User: The target is a DUF1353 domain-containing protein from Halomonas: MQVEIPHRLLTTRAPSDAPAPWARHATRWMVASTWVVIADGKRFEIPVGFVFDGSSVPRLLWWLWPPGYAPAWEAACFHDWCYAFGYRRVSKRFADDAFRSIMLRQGARPWIARIFHAAVSRFGRGGW

The starting nanobody is: QVQLQESGGGSVQAGGSLKLSCAASGRTFSDYAIGWFRQAPGQDREFVATIYDEDFTIYADSVKGRFTISRDNAKNTGYLQMNSLKPEDTAVYYCAADRKDSRYRDDEPDYWGQGTQVTVSS

The two are predicted to dock like this:
């Protein structure tokens, strides 16, 4: 999948009053400036105020990621948005393929990106 | 509402084998992925292995080829067969369970056992 991201994702910490899988030490982020993703020629604008935490990804995979390295961060934002709000505009396969492609652009090792892609393909559940 | 209990830990000489068990109670075991983690004194918790299904397993590089994760859903039990043990495998080993399926919002916590000590002497 061809992915273009004209500018970096800007986020802030999400408000603390929403439930999170806090036993996994999940951090919740909020989009601070409208974020553009162009995937296979389709333009997506992820709005200010969108909250994400990677919940569209099976949680045990977040334990595989080394501390201080987050190449899945932009991928998680777009994937969460697709699963929660974009499922009427894109297929699950499109969202899962975009996750891998964004991870690779963020500098993820290809084998790690393949593991995340396989996990969301098999165990990811969105609005579909 | 899942309770996990590890067993099978102990002391063994380098090159030996141990098999850890993780017995689960409370919920439908087949809905959960099972993971093994370990923590040596003064170090961060380290991923060892996870099993979603018999054909979807992930191992840390440090244990590939030596450890085998498996599960028996009829017995609500996960297993970690540890072969060719080395002194650096010495740690408290924790079993964890979490839902296999994701959702854009997931309020159910992951579950952890109390840990079992594995000591490998040279």
């Amino acid at each position: 999948m061809q992915v273009e991201i004209p500018h970096r994702l800007l986020t802030t910490r999400a408000p603390s009053d929403a439930p999170a899988p806090w036993a996994r030490h999940a951090t919740r982020w909020m989009v601070a400036s409208t974020w553009v993703v162009i995937a296979d020629g389709k333009r997506f604008e992820i709005p200010v105020g969108f909250v994400f935490d990677g919940s569209s990804v099976p949680r045990l995979l977040w334990w595989l990621w080394p501390p201080g390295y987050a190449p899945a961060w932009e991928a998680a934002c777009f994937h969460d948005w697709c699963y929660a709000f974009g499922y009427r505009r894109v297929s699950k396969r499109f969202a899962d393929d975009a996750f891998r492609s964004i991870m690779l652009r963020q500098g993820a090792r290809p084998w790690i990106a393949r593991i995340f892609h396989a996990a969301v393909s098999r165990f990811g559940r969105g609005g579909w | 509402q899942v309770q996990l209990q590890e067993s099978g830990g102990g002391s063994v000489q380098a090159g030996g084998s141990l098999k850890l068990s993780c017995a689960a109670s409370g919920r439908t075991f087949s809905d959960y992925a099972i993971g093994w983690f370990r923590q040596a004194p003064g170090q961060d918790r380290e991923f060892v292995a996870t099993i979603y299904d018999e054909d979807f397993t992930i191992y840390a590089d440090s244990v590939k080829g030596r450890f085998t994760i498996s599960r028996d859903n009829a017995k609500n039990t996960g297993y970690l067969q540890m072969n060719s043990l080395k002194p650096e495998d010495t740690a408290v080993y924790y079993c964890a369970a979490d839902r296999k399926d994701s959702r854009y919002r997931d309020d159910e916590p992951d579950y952890w056992g109390q840990g079992t000590q594995v000591t490998v002497s040279s």

Where do they meet?

Advisor: The site combines a helical hydrophobic patch on the target (Leu60, Leu61, Trp63, Leu64, Ile115, Ala118, Ala119, Phe123) with Arg59, Arg122, Arg125 and a loop from Ser55 to Pro58. The nanobody covers it mainly with CDR2, CDR3 and framework aromatics. Numbering is sequential along each chain, not an antibody scheme.

All structures and outcomes here come from computation, not experiment. Each variant changes the nanobody and is compared with the parent, the best design so far.

User: What's the predicted effect of D98I+K100L+D106E on binding?

Advisor: Neutral, so the parent stays. In CDR3, Ile98 gives up aspartate's salt bridge to target Arg59 but still touches Leu60. Leu100 keeps lysine's contact with target Phe123 and adds Leu60, while Glu106 reaches target Arg24. The binder's Asp55 also loses its bridge to Arg122. New hydrophobic contact may offset the lost charge pairs.

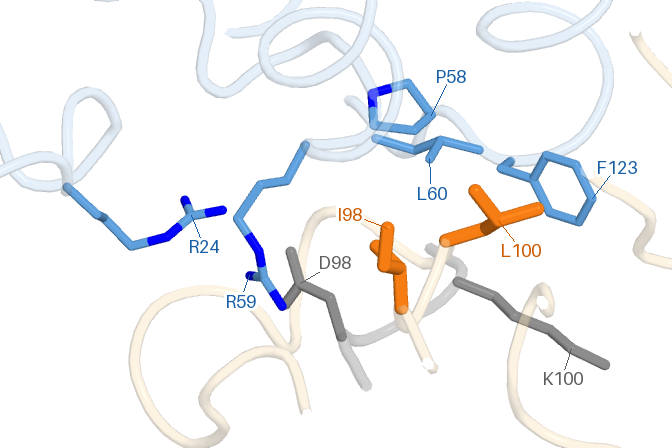
D98I and K100L near target Arg59, Leu60 and Phe123, with old side chains gray, new ones orange and target residues blue. Throughout, dashed lines are the polar contacts of just the one model drawn; the text goes by what most predictions agree on, which may be fewer bonds.

User: How is the computed favourability of binding affected by K100L+D106E alone?

Advisor: It drops sharply, and no reliable complex emerges. The parent's Lys100 rests against target Phe123, while Asp106 has no consistent partner. Only Ile98 separates this from the previous variant, so it evidently compensates for this pair, perhaps by making a hydrophobic patch with Leu100.

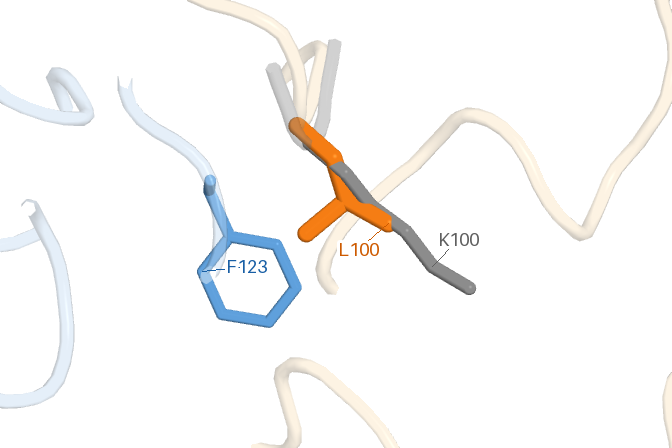
K100L beside target Phe123.

User: How's predicted binding affected by D55V+P109E?

Advisor: Very negatively, with no dependable binding mode. Valine cannot make the salt bridge from CDR2's Asp55 to target Arg122. CDR3's Pro109 only grazes target Arg59, but may hold its loop in shape. The first variant loses that same bridge without harm, so its loss is an incomplete explanation.

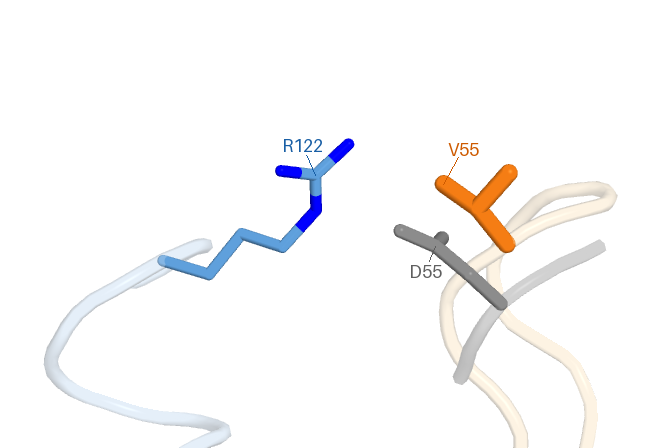
D55V beside target Arg122.

User: In what direction, if any, would Y52I+D101E move modelled binding?

Advisor: Upward, and this becomes the parent. In CDR2, Tyr52 touches target Pro58, Leu61 and Phe123; Ile52 keeps Phe123 and trades the others for Leu60. In CDR3, Glu101 preserves aspartate's salt bridge to target Arg125. A compact hydrophobe may fit better between Leu60 and Phe123, though either change could be responsible.

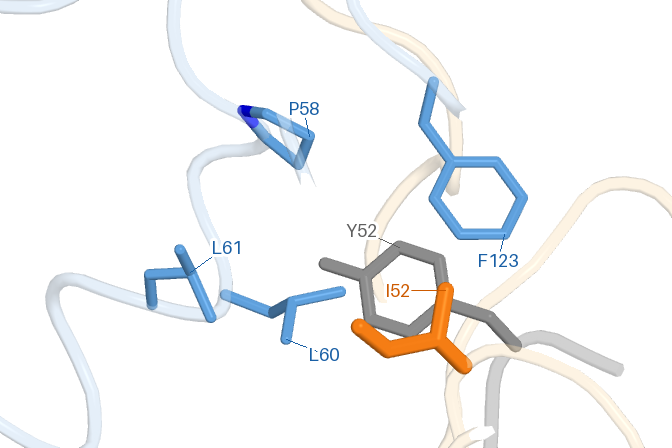
Y52I among target Pro58, Leu60, Leu61 and Phe123.

User: Is the F56G+P109L variant predicted to bind the target worse?

Advisor: Yes, far worse, and its placement is uncertain. The binder's Phe56 spreads across target Ile115, Ala118, Ala119, Arg122 and Phe123. Glycine removes that whole ring, probably leaving the patch uncovered. Pro109 is replaced again too, so a disturbed CDR3 may contribute.

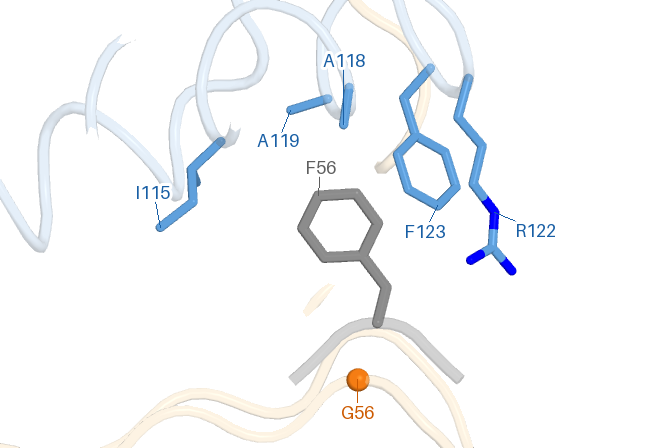
F56G against target Ile115, Ala118, Ala119, Arg122 and Phe123.

User: What effect is expected from I52Y+D55L+A97K?

Advisor: A negative one. The restored Tyr52 touches target Pro58 and Phe123 but lacks isoleucine's contact with Leu60. Leu55 merely brushes target Arg122, where aspartate forms a salt bridge. In CDR3, Lys97 loses alanine's faint contact with target Trp63 and finds no partner. This fits a preference for Ile52 without isolating it.

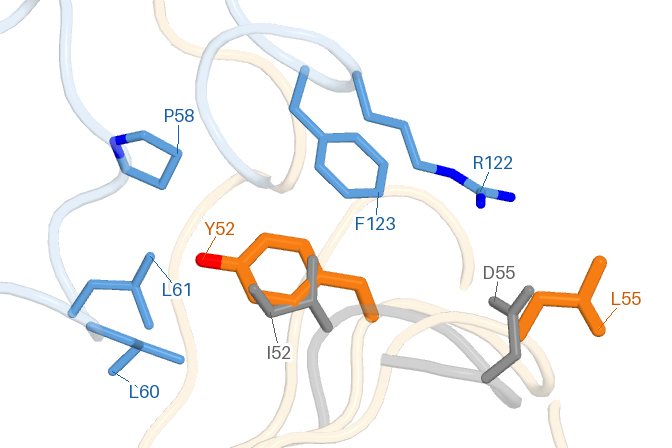
I52Y and D55L near target Pro58, Leu60, Arg122 and Phe123.

User: How does predicted favourability respond to R105E+D110E?

Advisor: It is essentially unaffected, and the parent stays. CDR3's Arg105 only skims target Pro21 and Arg24, so reversing its charge plausibly matters little. Glu110 loses aspartate's salt bridge to target Arg59 and sits loosely near Arg59 and Trp63. That bridge looks dispensable here.

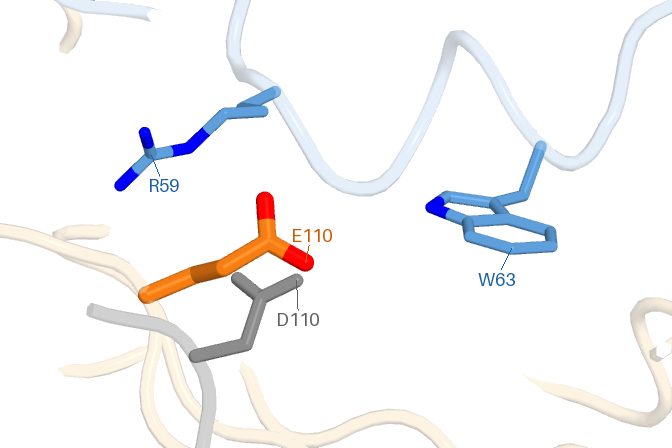
D110E near target Arg59 and Trp63.

User: How's modelled binding affected by A96M+E101Y+S102Y?

Advisor: Negatively. At the base of CDR3, Met96 contacts target Leu60 instead of alanine's partner, Trp63. Tyr101 lies against target Phe123 and Arg125 but cannot form a salt bridge. Tyr102 retains backbone hydrogen bonds to target Phe123 and Arg125, yet leaves serine's place against Ser56 and Val57 and reaches toward Arg24 and Arg59. The added bulk apparently doesn't repay the lost charge pair and close fit.

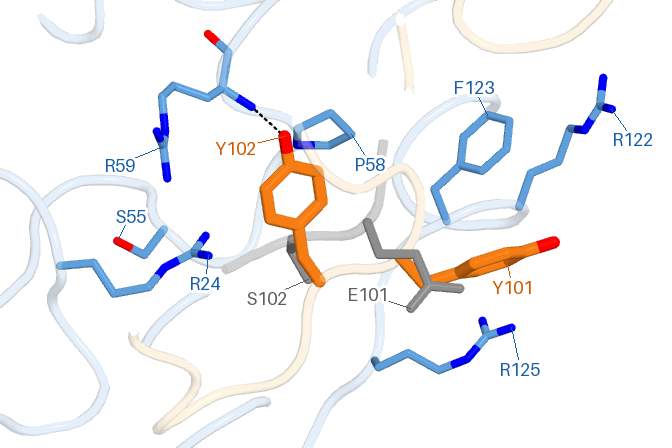
S102Y and E101Y near target Arg24, Pro58, Arg59, Phe123 and Arg125.

User: Which way, if any, would D98V+K100A+R103G move predicted binding?

Advisor: Upward, making this the new parent. Val98 gives up the salt bridge to target Arg59 but nestles against Arg59, Leu60 and Trp63. Ala100 withdraws to light contact with target Pro58 and Phe123. Arg103 sits close to the like-charged target Arg59; Gly103 removes that pairing and makes a backbone hydrogen bond with target Ser55.

Less repulsion and better hydrophobic cover are plausible reasons, though no single change can take the credit. The gain comes despite the binder's Asp55 losing its bridge to Arg122.

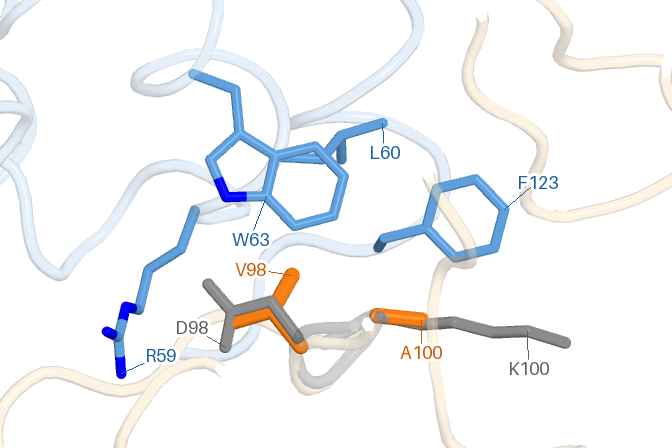
D98V and K100A near target Arg59, Leu60, Trp63 and Phe123.

User: Is S102L+E108W expected to bind worse?

Advisor: Yes, much worse, with no convincing complex. The parent's Ser102 tucks against target Ser56, Val57 and Pro58 and hydrogen-bonds to the backbone of Ser56 and Arg125. Leucine has no hydroxyl to offer that polar niche. Trp108 may also disturb Glu108's backbone-mediated hydrogen bond with target Arg59.

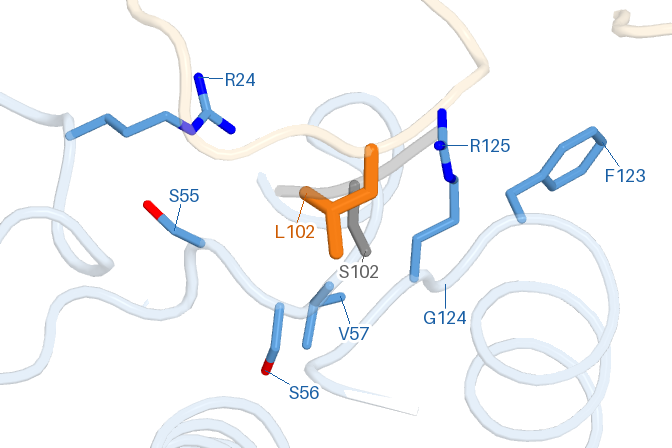
S102L among target Ser55, Ser56, Val57, Phe123 and Arg125.

User: What's the computed effect of A33S+S102I?

Advisor: Strongly negative; the binder finds no trustworthy position. CDR1's Ala33 touches target Leu60, so serine brings a polar group to a greasy surface. Ile102 does the reverse, putting a branched hydrocarbon where serine bonds to the target's backbone. Either mismatch could matter, but position 102 is now a recurring suspect.

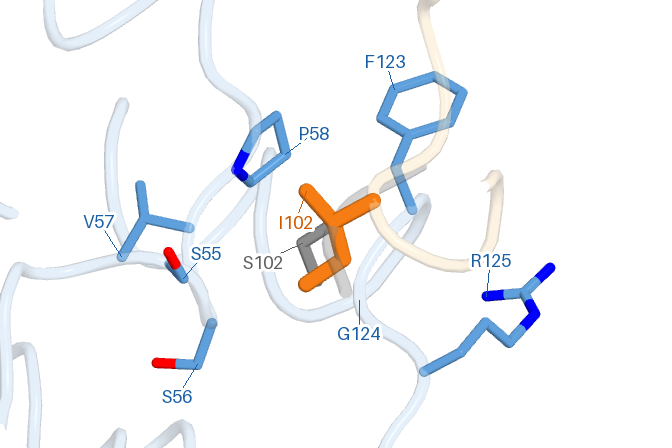
S102I among target Ser56, Val57, Pro58, Phe123 and Arg125.

User: How is the predicted favourability of binding affected by T50V+D106N?

Advisor: It falls steeply, leaving no well-defined complex. CDR2's Thr50 lies against target Leu60 and Trp63, which similarly shaped valine would seem to suit, and Asp106 has no regular target partner. The contacts don't explain this result.

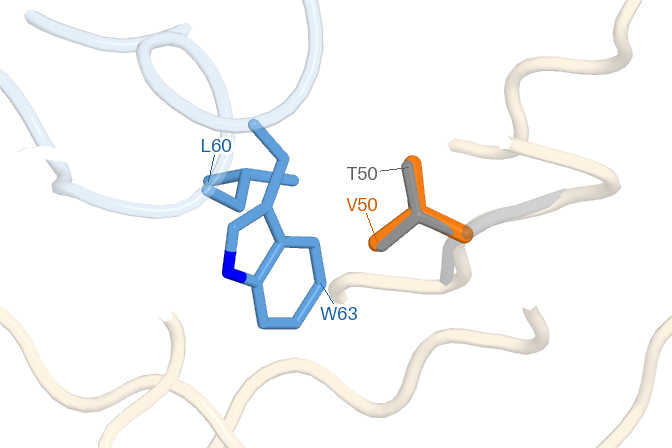
T50V, laid onto the parent's pose, beside target Leu60 and Trp63.

User: How's binding expected to respond to V98I+D106E?

Advisor: It hardly does, so the parent stays. Ile98 meets the same target residues as valine: Arg59, Leu60 and Trp63. Glu106, like aspartate, stays clear of the target. The binder's Thr50 loses Trp63 and Asp110 loses its bridge to Arg59, with no evident net cost. Either beta-branched hydrophobe seems acceptable at 98.

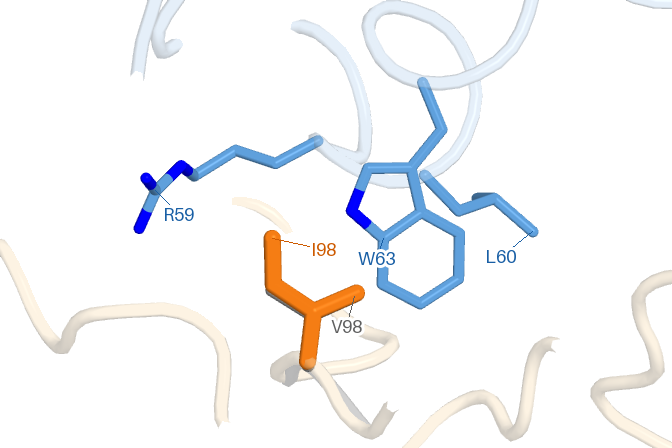
V98I against target Arg59, Leu60 and Trp63.

User: In what direction, if any, would G35D+D53N move computed binding?

Advisor: Far downward, with no credible docking. CDR1's Gly35 lies just within reach of target Trp63, so aspartate would add bulk and charge beside a hydrophobic ring. In CDR2, Asn53 removes the charge behind Asp53's salt bridge to target Arg122. Both are plausible costs, and they can't be separated here.

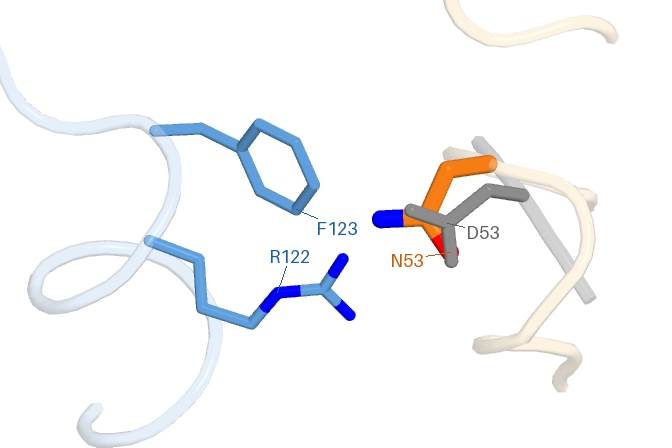
D53N, laid onto the parent's pose, near target Arg122 and Phe123.

User: Is the V98A+A100K+S102G variant predicted to bind worse?

Advisor: Yes, worse. Ala98 keeps target Trp63 but no longer reaches Arg59 or Leu60, while Lys100 regains firmer contact with Phe123. Gly102 makes backbone hydrogen bonds with target Phe123 and Arg125 but loses serine's fit against Ser56, Val57 and Pro58. The binder's Glu108 also loses its hydrogen bond to Arg59. Trimming 98 and 102 probably leaves both spots underfilled.

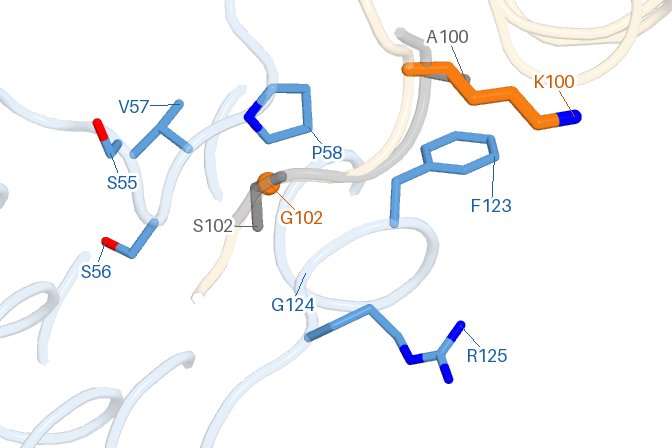
S102G and A100K near target Ser56, Val57, Pro58, Phe123 and Arg125.

User: What's the modelled effect of I34E+V98L+D106L?

Advisor: Severely negative, and the arrangement is unresolved. CDR1's Ile34 has only marginal contact with target Trp63, but this position usually points into a nanobody's core, where glutamate could upset the fold. Leu98 branches differently from valine and may fit Arg59, Leu60 and Trp63 less well. Leu106 replaces an aspartate with no lasting target contact. Leucine at 98 can't be judged alone from this.

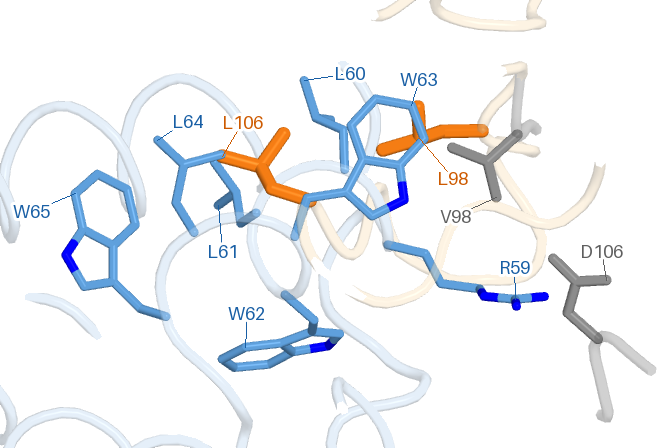
D106L and V98L, laid onto the parent's pose, with target Arg59, Leu60, Trp63 and Leu64.

User: How is computed favourability affected by A100L+E101D?

Advisor: It goes down a long way. Leu100 presses more firmly on target Phe123 than alanine does, but Asp101 loses glutamate's salt bridge to Arg125. In CDR2, Thr50 loses target Leu60 and Phe56 loses Phe123. Aspartate makes that bridge in the starting design, so its shorter reach can't be the whole story; leucine may shift the loop in this setting.

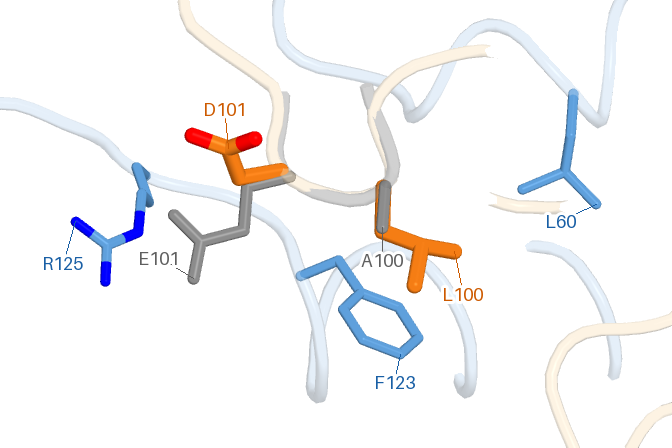
E101D and A100L near target Leu60, Phe123 and Arg125.

User: Which design comes out best overall?

Advisor: The one carrying Y52I+D98V+K100A+D101E+R103G: QVQLQESGGGSVQAGGSLKLSCAASGRTFSDYAIGWFRQAPGQDREFVATIIDEDFTIYADSVKGRFTISRDNAKNTGYLQMNSLKPEDTAVYYCAAVRAESGYRDDEPDYWGQGTQVTVSS

It is predicted to bind far better than the start, with moderate confidence in the modelled interface.

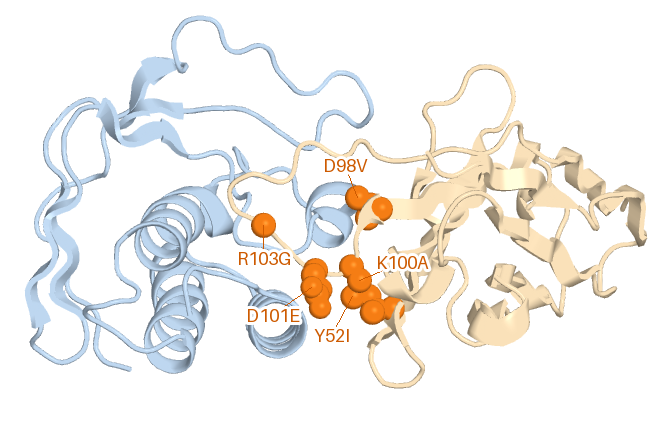
The final complex, with the target pale blue, the binder pale orange and side chains that differ from the start as orange spheres.

User: What does this target want from a binder?

Advisor: The predictions favor close hydrophobic cover of target Leu60, Trp63, Leu64 and Phe123. On the binder, that means isoleucine at 52, valine or isoleucine at 98, and the Phe56 ring over target Ala118, Ala119 and Phe123. The binder's Ala33, Phe37, Phe47, Thr50, Ile58 and Ala96 complete the surface.

Around it, they favor acidic binder residues facing the target's arginines, particularly Asp53 toward Arg122 and Glu101 toward Arg125. The bridges from Asp55, Asp98 and Asp110 appear expendable. In CDR3, they favor a small alanine at 100, serine at 102 for its fit and hydrogen bonds to the target's backbone, and glycine at 103.

They weigh against a positive charge beside target Arg59, new charges at binder positions 34 and 35, stripping away Phe56, and replacing Ser102 or Pro109. Because the changes come in groups, these preferences are inferences from combinations rather than verdicts on single residues.